The target is a helix-turn-helix protein from Paenibacillus: MSHPLSINLEQQKLLASALRVKLLHALKDTPRTVKQISVQLEETPGNVHYHLKRLLEGKLVEIVETRELNGIVEKYYKSVATVFHSRSHPRPGVETRLLLSAEEALQLKQEFVELLGKWEERTSLRKREPDHRDLLINVDIVPAEEGH

The starting design is a 72-residue minibinder: MSRRRREESEEERERRIRRFLEETEPTFSYFERLIEEEEENGNGDGRLSDEFFERFPSLQHLYFELLDALQQ

Structure prediction before any mutation:
Amino acid sequence: MSHPLSINLEQQKLLASALRVKLLHALKDTPRTVKQISVQLEETPGNVHYHLKRLLEGKLVEIVETRELNGIVEKYYKSVATVFHSRSHPRPGVETRLLLSAEEALQLKQEFVELLGKWEERTSLRKREPDHRDLLINVDIVPAEEGH
Amino acid sequence: MSRRRREESEEERERRIRRFLEETEPTFSYFERLIEEEEENGNGDGRLSDEFFERFPSLQHLYFELLDALQQ
């Protein structure tokens, strides 16, 4: 797992924009310029710059390099973390061991992602009722010998 | 929901993941609008913040993970 960042409420509100989440994702591993991001996300450079300014002000991205070529200055942006958490909790969990091929492990991960997406869509706007419990779901698929 | 999808082509999986992403974006817009309304009315009672923290971070993480799945 990469370095997670615990974010405050104002930072979380910035991530209510799907475009800003896409920007963070595009910047998680590789620094990129506005132009590179604009091409990758099929957004105008002006729109990308506007949202990057918001993320920069919110300290979710940083400028990691500035280059000048032929009088043109280009800034390279990168996300400050690769994983973002709004809260940090130790989690109780249940582990199991499965003997899987690499292809099967990838497929299982994707099935979990899709399953959780459907549940989040089903419940995302639900009004809270007394019989509801706030449940955190975390799924880790890792080699048993490397970390667990 | 959990069908025998292991025979699905990579292109079919990618299209399905993109559809999931598109289907979640209105929920992002809804929360963005609620945040704007709370800021207009001041940082009033904190109810939006509690609901936002309890429900929206899972959606953000899932959206992020779906983007990861597309880059494979």
């Amino acid at each position: 797992m990469s370095h997670p960042l615990s974010i405050n409420l104002e930072q979380q509100k910035l991530l209510a924009s799907a475009l800003r989440v896409k920007l963070l994702h595009a910047l998680k591993d590789t620094p990129r310029t506005v132009k590179q991001i604009s091409v990758q996300l099929e957004e105008t450079p002006g729109n990308v710059h506007y949202h990057l300014k918001r993320l920069l002000e919110g300290k979710l991205v940083e400028i990691v390099e500035t280059r000048e070529l032929n009088g043109i200055v280009e800034k390279y942006y990168k996300s400050v973390a690769t994983v973002f958490h709004s809260r940090s909790h130790p989690r109780p969990g249940v582990e199991t061991r499965l003997l899987l091929s690499a292809e099967e492990a990838l497929q299982l991960k994707q099935e979990f992602v899709e399953l959780l997406g459907k549940w989040e869509e089903r419940t995302s706007l639900r009004k809270r009722e007394p019989d509801h419990r706030d449940l955190l779901i975390n799924v880790d698929i890792v080699p048993a010998e490397e970390g667990h | 929901m959990s069908r025998r999808r292991r025979e699905e082509s990579e292109e079919e999986r990618e299209r399905r993941i993109r559809r999931f992403l598109e289907e979640t974006e209105p929920t992002f817009s809804y929360f963005e609008r609620l945040i704007e309304e709370e800021e207009e009315n001041g940082n009033g009672d904190g109810r939006l913040s509690d609901e936002f923290f309890e429900r929206f971070p899972s959606l953000q993480h899932l959206y992020f993970e779906l983007l990861d799945a597309l880059q494979q």

The site is mostly a helical stretch of the target from L9 to H25, where nonpolar L9, L15, A16, A18 and V21 sit among charged K13, R20 and K22. Loop residues L5, K28 and T82 to H85 complete it, and the binder meets it with two helices. Nothing here is measured: every structure and every effect on binding is a computational prediction.

Each variant is compared with the parent sequence, the best design up to that point. Mutations are always in the binder.

Would M1S/E54A/P57V count as affinity maturation? M1, at the binder's tip, and E54, in helix 2, have no lasting target contact, while P57 grazes target Q12 and S86. No, predicted affinity stays about flat, and the parent sequence is kept. V57 settles against S86, but the binder shifts and its F52 leaves target Q12 and K13, so gain and loss may cancel.

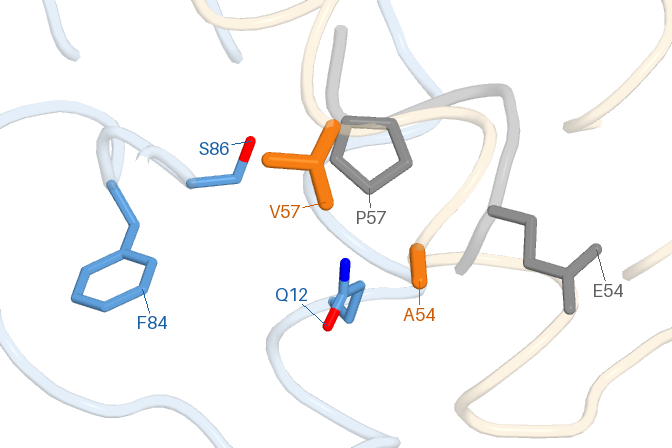
P57V and E54A near target Q12, F84 and S86, with the old binder overlaid on the new pose; old side chains are gray, new ones orange and target residues blue. In every panel, a dashed line is a polar contact in that particular model; the description keeps to bonds found in a majority of the models.

F53, in helix 2, rests against target L9. If F53L were made, would the binder lose grip? Yes, its predicted grip loosens sharply, and it can no longer be placed reliably on the target. With these neighbors, the smaller leucine may fill the space beside L9 less well than the ring.

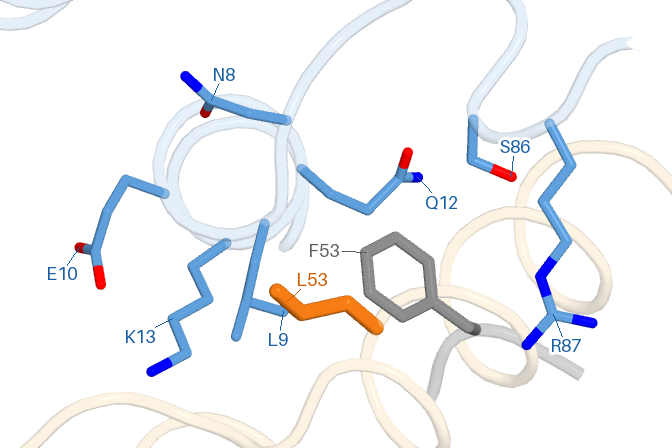
F53L near target L9, Q12 and K13, overlaid on the parent's pose.

How does M1P/I35F/F52L fare? Away from the idle M1, I35 in helix 1 touches target K13, and F52 in helix 2 covers L9, Q12 and K13. The variant is predicted to fare far worse, with no dependable binding position. Enlarging one side chain and shrinking another may spoil the fit around K13, though no single mutation can be blamed.

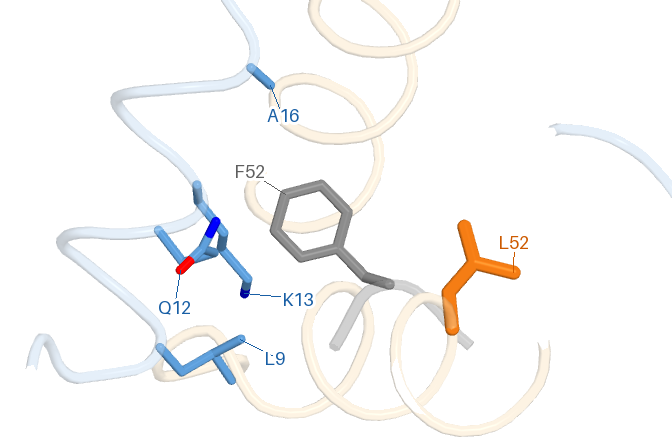
F52L near target L9, Q12, K13 and A16, overlaid on the parent's pose.

In helix 2, H61 brushes target F84 and H85, L62 makes no steady contact, and Q71 lies against target H25. Does H61Y/L62S/Q71H mature affinity? No, computed affinity erodes badly and the docking becomes uncertain. Tyrosine might crowd the target loop, or serine, a poor helix former, might weaken helix 2.

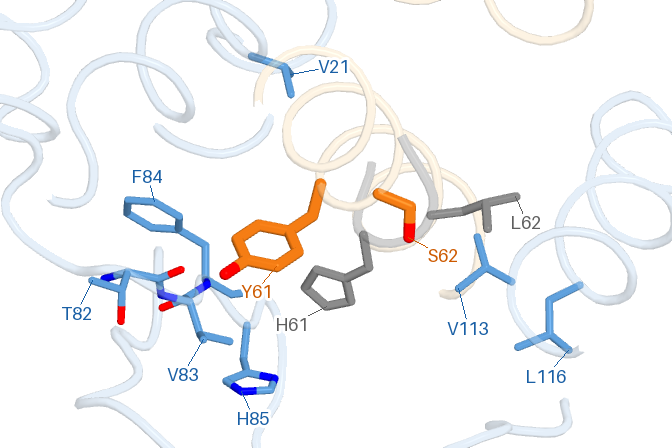
H61Y and L62S with target T82 to H85, overlaid on the parent's pose.

Would H61Q alone, replacing the histidine that skims target F84 and H85, cost any grip? No, the modelled grip tightens, and this becomes the parent sequence. Q61 forms a hydrogen bond with the backbone of F84, although binder F56 slips off target L15. Glutamine's flexible arm probably brings its amide to a backbone group that the stiffer histidine could not engage.

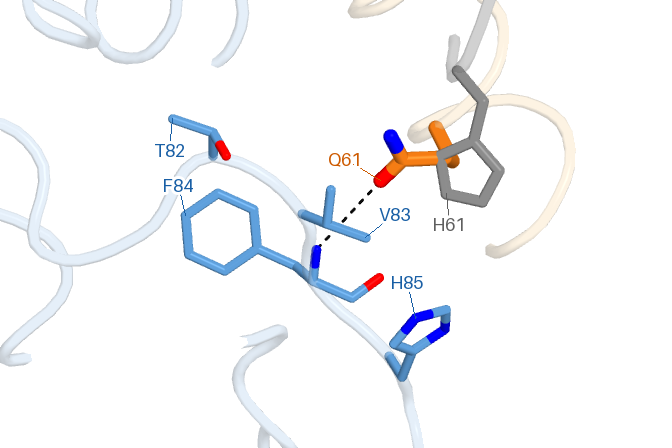
H61Q beside target T82, V83, F84 and H85.

With Q61 in place, F53 touches target H89 as well as L9. How does F53L fare on this background? It is predicted to fare much worse, again without a trustworthy placement. The new hydrogen bond apparently cannot make up for losing the ring.

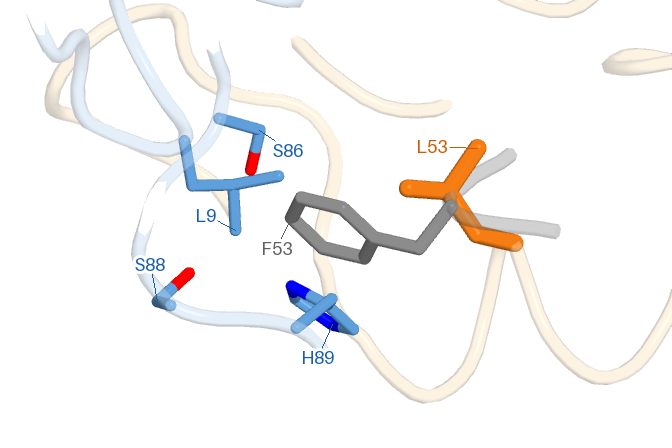
F53L near target L9, S86 and H89, overlaid on the parent's pose.

Is S2L/F53L/Q61Y an affinity-maturing combination? S2 sits free near the binder's tip, F53 meets target L9 and H89, and Q61 bonds to the F84 backbone. No, predicted affinity drops steeply, leaving the complex poorly defined. The glutamine's amide is gone, but F53L is already damaging in this parent, so tyrosine's share is unknown.

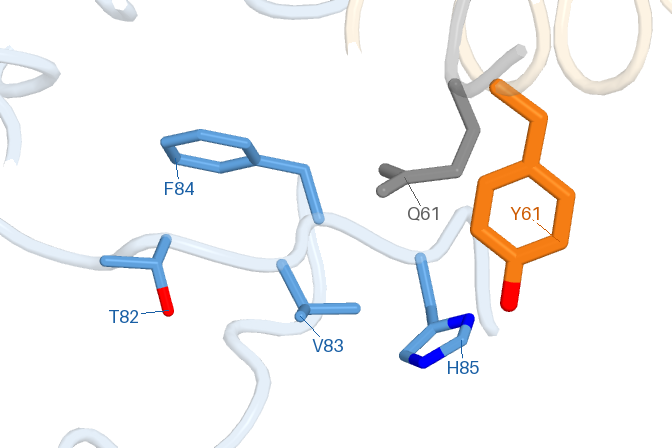
Q61Y by target T82 to H85, overlaid on the parent's pose.

F20, in helix 1, has no regular contact with the target. Would F20Y loosen the binder's hold? Yes, the predicted hold weakens greatly, and no clear binding mode emerges. Target contacts do not explain this; perhaps the added hydroxyl disturbs the binder's own packing.

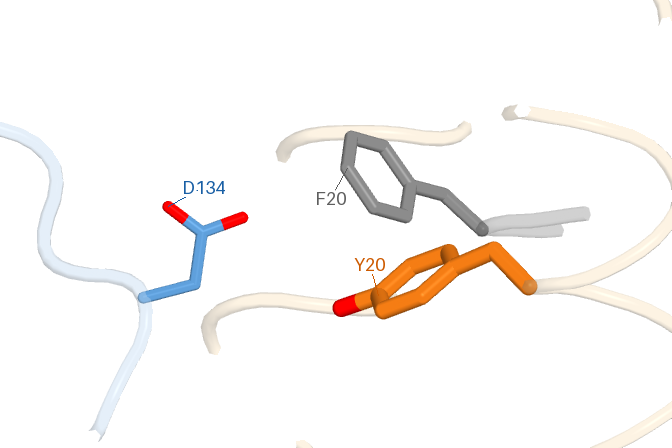
F20Y with target D134, overlaid on the parent's pose.

How does F53L/F56L/E65D compare with the parent sequence? All three lie in helix 2, with F53 on target L9 and H89, F56 on A16, and E65 making no steady contact. The variant is predicted to fare better, and all three mutations carry forward.

L53 keeps L9, L56 reaches Q12 as well as A16, and D65 stays out of contact. The binder shifts, and its F64 trades target L24 for F84. Two smaller side chains a turn apart may let the helix settle in a way that one cannot, though E65D could also contribute. A mutation that is harmful alone can belong to a helpful set.

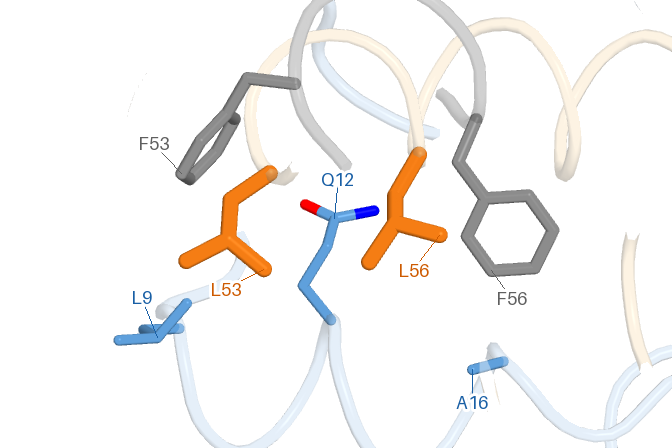
F53L and F56L at target L9, Q12 and A16, with the old binder overlaid on the new pose.

F28, in helix 1, lies across target A16, S17, A18 and V21. Would F28Y improve affinity? No, it is predicted to erode it severely. Y28 touches the same residues, but the binder moves, and its Q60 loses hydrogen bonds to target Q12 and L15. New contacts from binder L53, E54 and P57 to target K13, S86 and L15, respectively, do not compensate. This largely nonpolar patch probably cannot take a hydroxyl without displacing the binder.

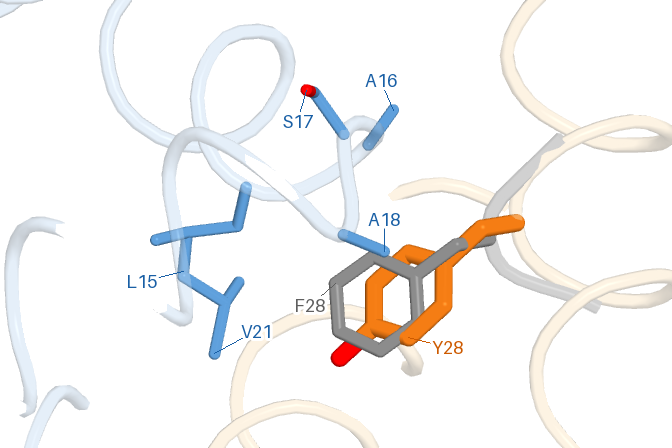
F28Y against target A16, S17, A18 and V21.

Would L59A, trimming a helix 2 leucine with no stable target contact, cost the binder grip? Yes, the computed grip falls away dramatically, and the binder's position becomes doubtful. No direct contact accounts for it, so L59 may support the fold behind the interface.

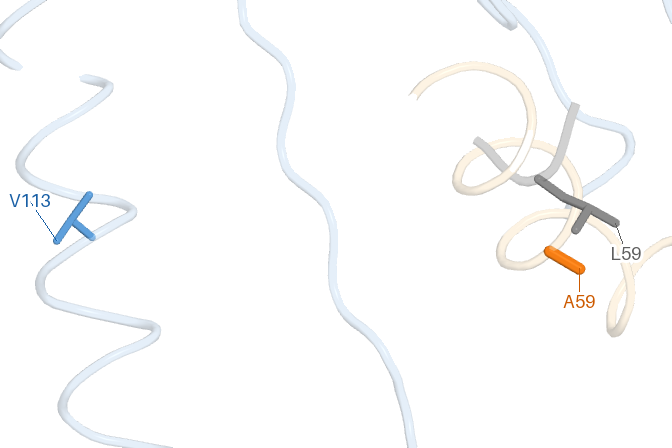
L59A with target V113.

Y30 in helix 1 and R55 in helix 2 make no steady target contact, whereas F64 nestles among target V21, H25, K28, T82 and F84. How does Y30F/R55M/F64H do? It is predicted to do far worse and finds no convincing seat. A smaller, polar ring at such a well-surrounded position is the likeliest cause, though it is not tested alone.

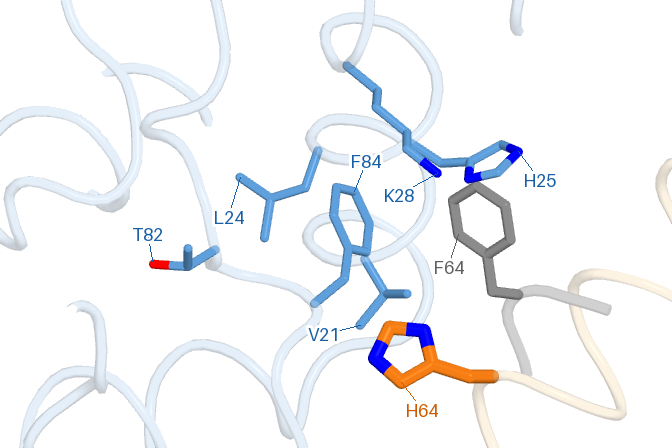
F64H among target V21, H25, K28, T82 and F84.

Does T24M/T27L/P57R raise affinity? The two helix 1 threonines do not engage the target, while P57 now leans on target Q12. No, modelled affinity falls a long way, and the arrangement of the complex is unclear. Arginine may be unwelcome near target K13, or the larger helix 1 side chains may upset the fold.

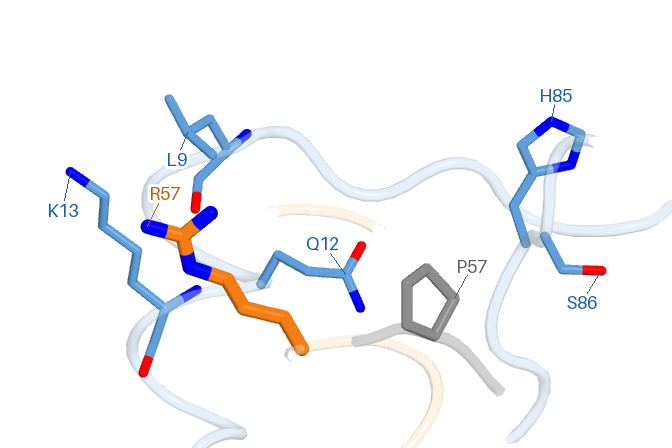
P57R near target L9, Q12, K13 and S86, overlaid on the parent's pose.

Would L62M/F64Y/D65E weaken the grip? Of these helix 2 residues, only F64 holds the target, between its V21 to K28 stretch and the loop at T82 and F84. Yes, the predicted grip is far weaker, with no reliable docking. As with histidine, a polar group at 64 may suit this niche poorly, but the accompanying mutations leave that open.

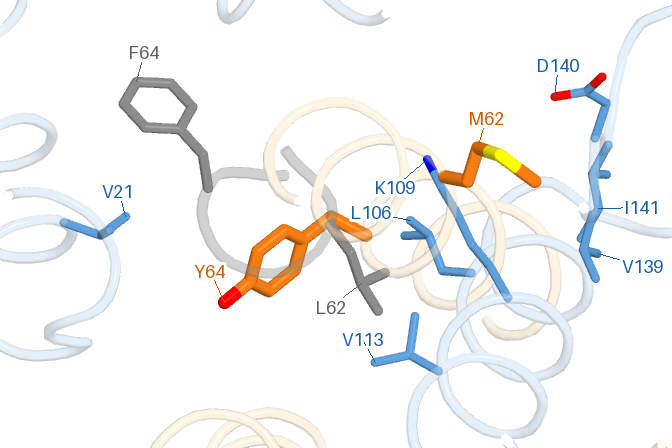
F64Y and L62M with target V21, K109 and V113, overlaid on the parent's pose.

F28 covers target A16 to A18 and V21, E38 in helix 1 forms a salt bridge with target K13, and L66 in helix 2 has no steady partner. How does F28N/E38W/L66M fare? Much worse, the prediction says, and it offers no credible placement. Removing both a nonpolar ring and a charge pair could explain the loss.

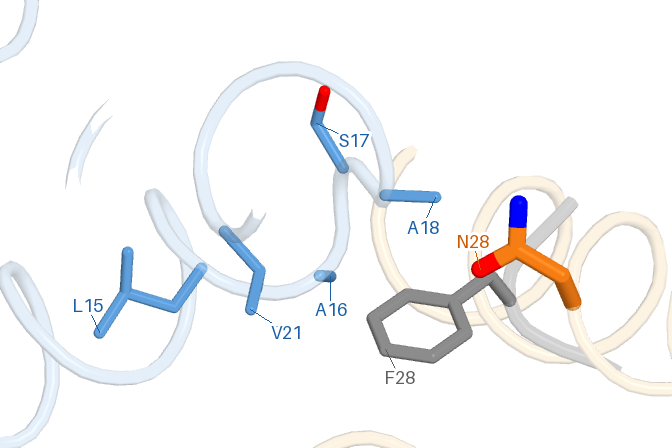
F28N by target A16, S17, A18 and V21, overlaid on the parent's pose.

Would L67V be a step up in affinity? L67, late in helix 2, contacts target V21, K22 and H25. No, predicted affinity declines sharply, and the binder lacks a well-defined position. Valine is shorter and branches next to the backbone, so it probably reaches this surface less well and is less comfortable in a helix.

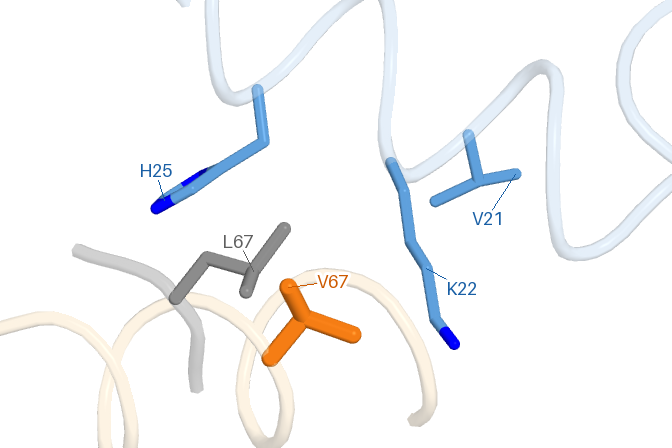
L67V beside target V21, K22 and H25.

Along helix 2, P57 touches target Q12, D68 hydrogen-bonds to H25 and pairs with K28, and Q71 rests on H25. Would P57F/D68S/Q71E loosen the grip? No, it is expected to tighten, and this variant becomes the parent sequence.

F57 reaches target L5 and F84. S68 keeps the hydrogen bonds to H25, while E71 stays on H25 and takes over the salt bridge to K28. As the binder shifts, its L53 gains a backbone hydrogen bond to target Q12 and its Q61 presses against F84, though Q60 gives up one of its bonds to Q12. Added nonpolar contact with the charge pair preserved is a plausible explanation, but the three mutations share the credit.

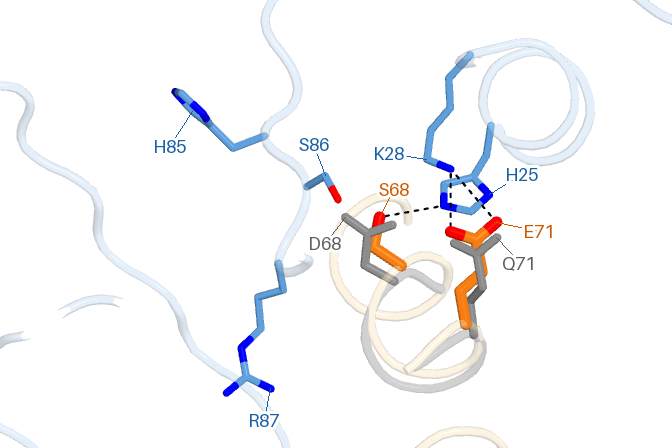
D68S and Q71E near target H25 and K28, with the old binder overlaid on the new pose.

How does E40R fare, reversing the charge of a helix 1 residue with no lasting target contact? It is predicted to fare about equally, so the parent sequence stays. The binder shifts, but R40 finds no partner either, which probably explains the indifference.

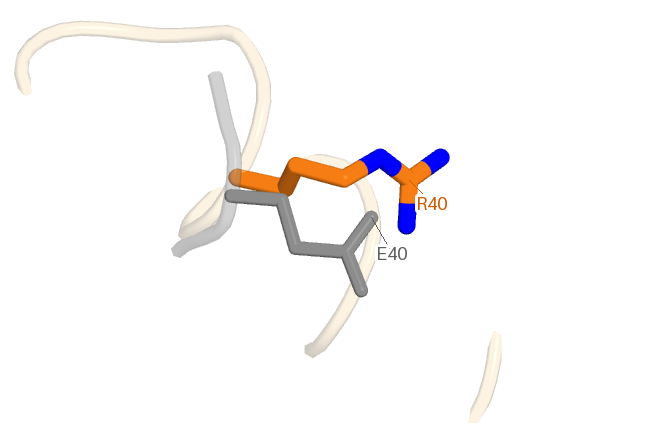
E40R, with the old binder overlaid on the new pose and no target residue close enough to draw.

The best design overall carries F53L/F56L/P57F/H61Q/E65D/D68S/Q71E. It is predicted to bind far better than the start, with a confidently modelled interface.

Its sequence is: MSRRRREESEEERERRIRRFLEETEPTFSYFERLIEEEEENGNGDGRLSDEFLERLFSLQQLYFDLLSALEQ

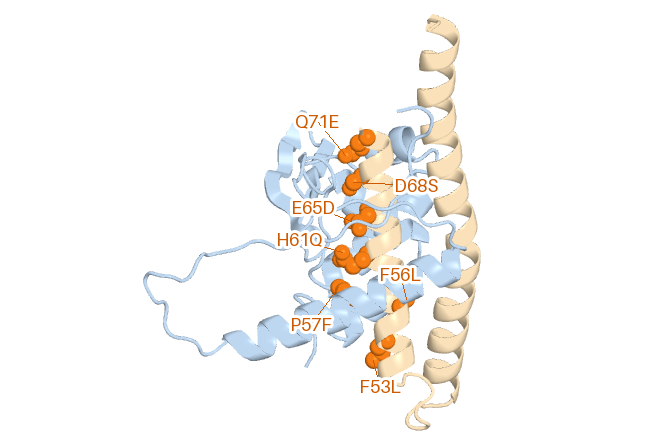
The final complex, with the target pale blue, the binder pale orange and the side chains changed from the start as orange spheres.

For this target, the predictions favor a nonpolar center: binder F28 over target A16 to A18 and V21, F64 between V21, H25 and F84, and a full-length leucine at 67, with Y63 alongside on A18, V21 and K22. Toward target L5, L9 and Q12, they favor leucines at 53 and 56, introduced together with D65, and phenylalanine at 57, which arrived with S68 and E71.

Polar side chains are favored where they have partners. Binder Q60 and Q61 bond to the target's backbone, S68 bonds to H25, and acidic E32 and E71 pair with R20 and K28.

The predictions argue against tyrosine at 28, valine at 67, shrinking F53 while F56 remains and, less certainly, polar rings at 64. They also discourage F20Y and L59A, a reminder that a residue can matter without steadily touching the target.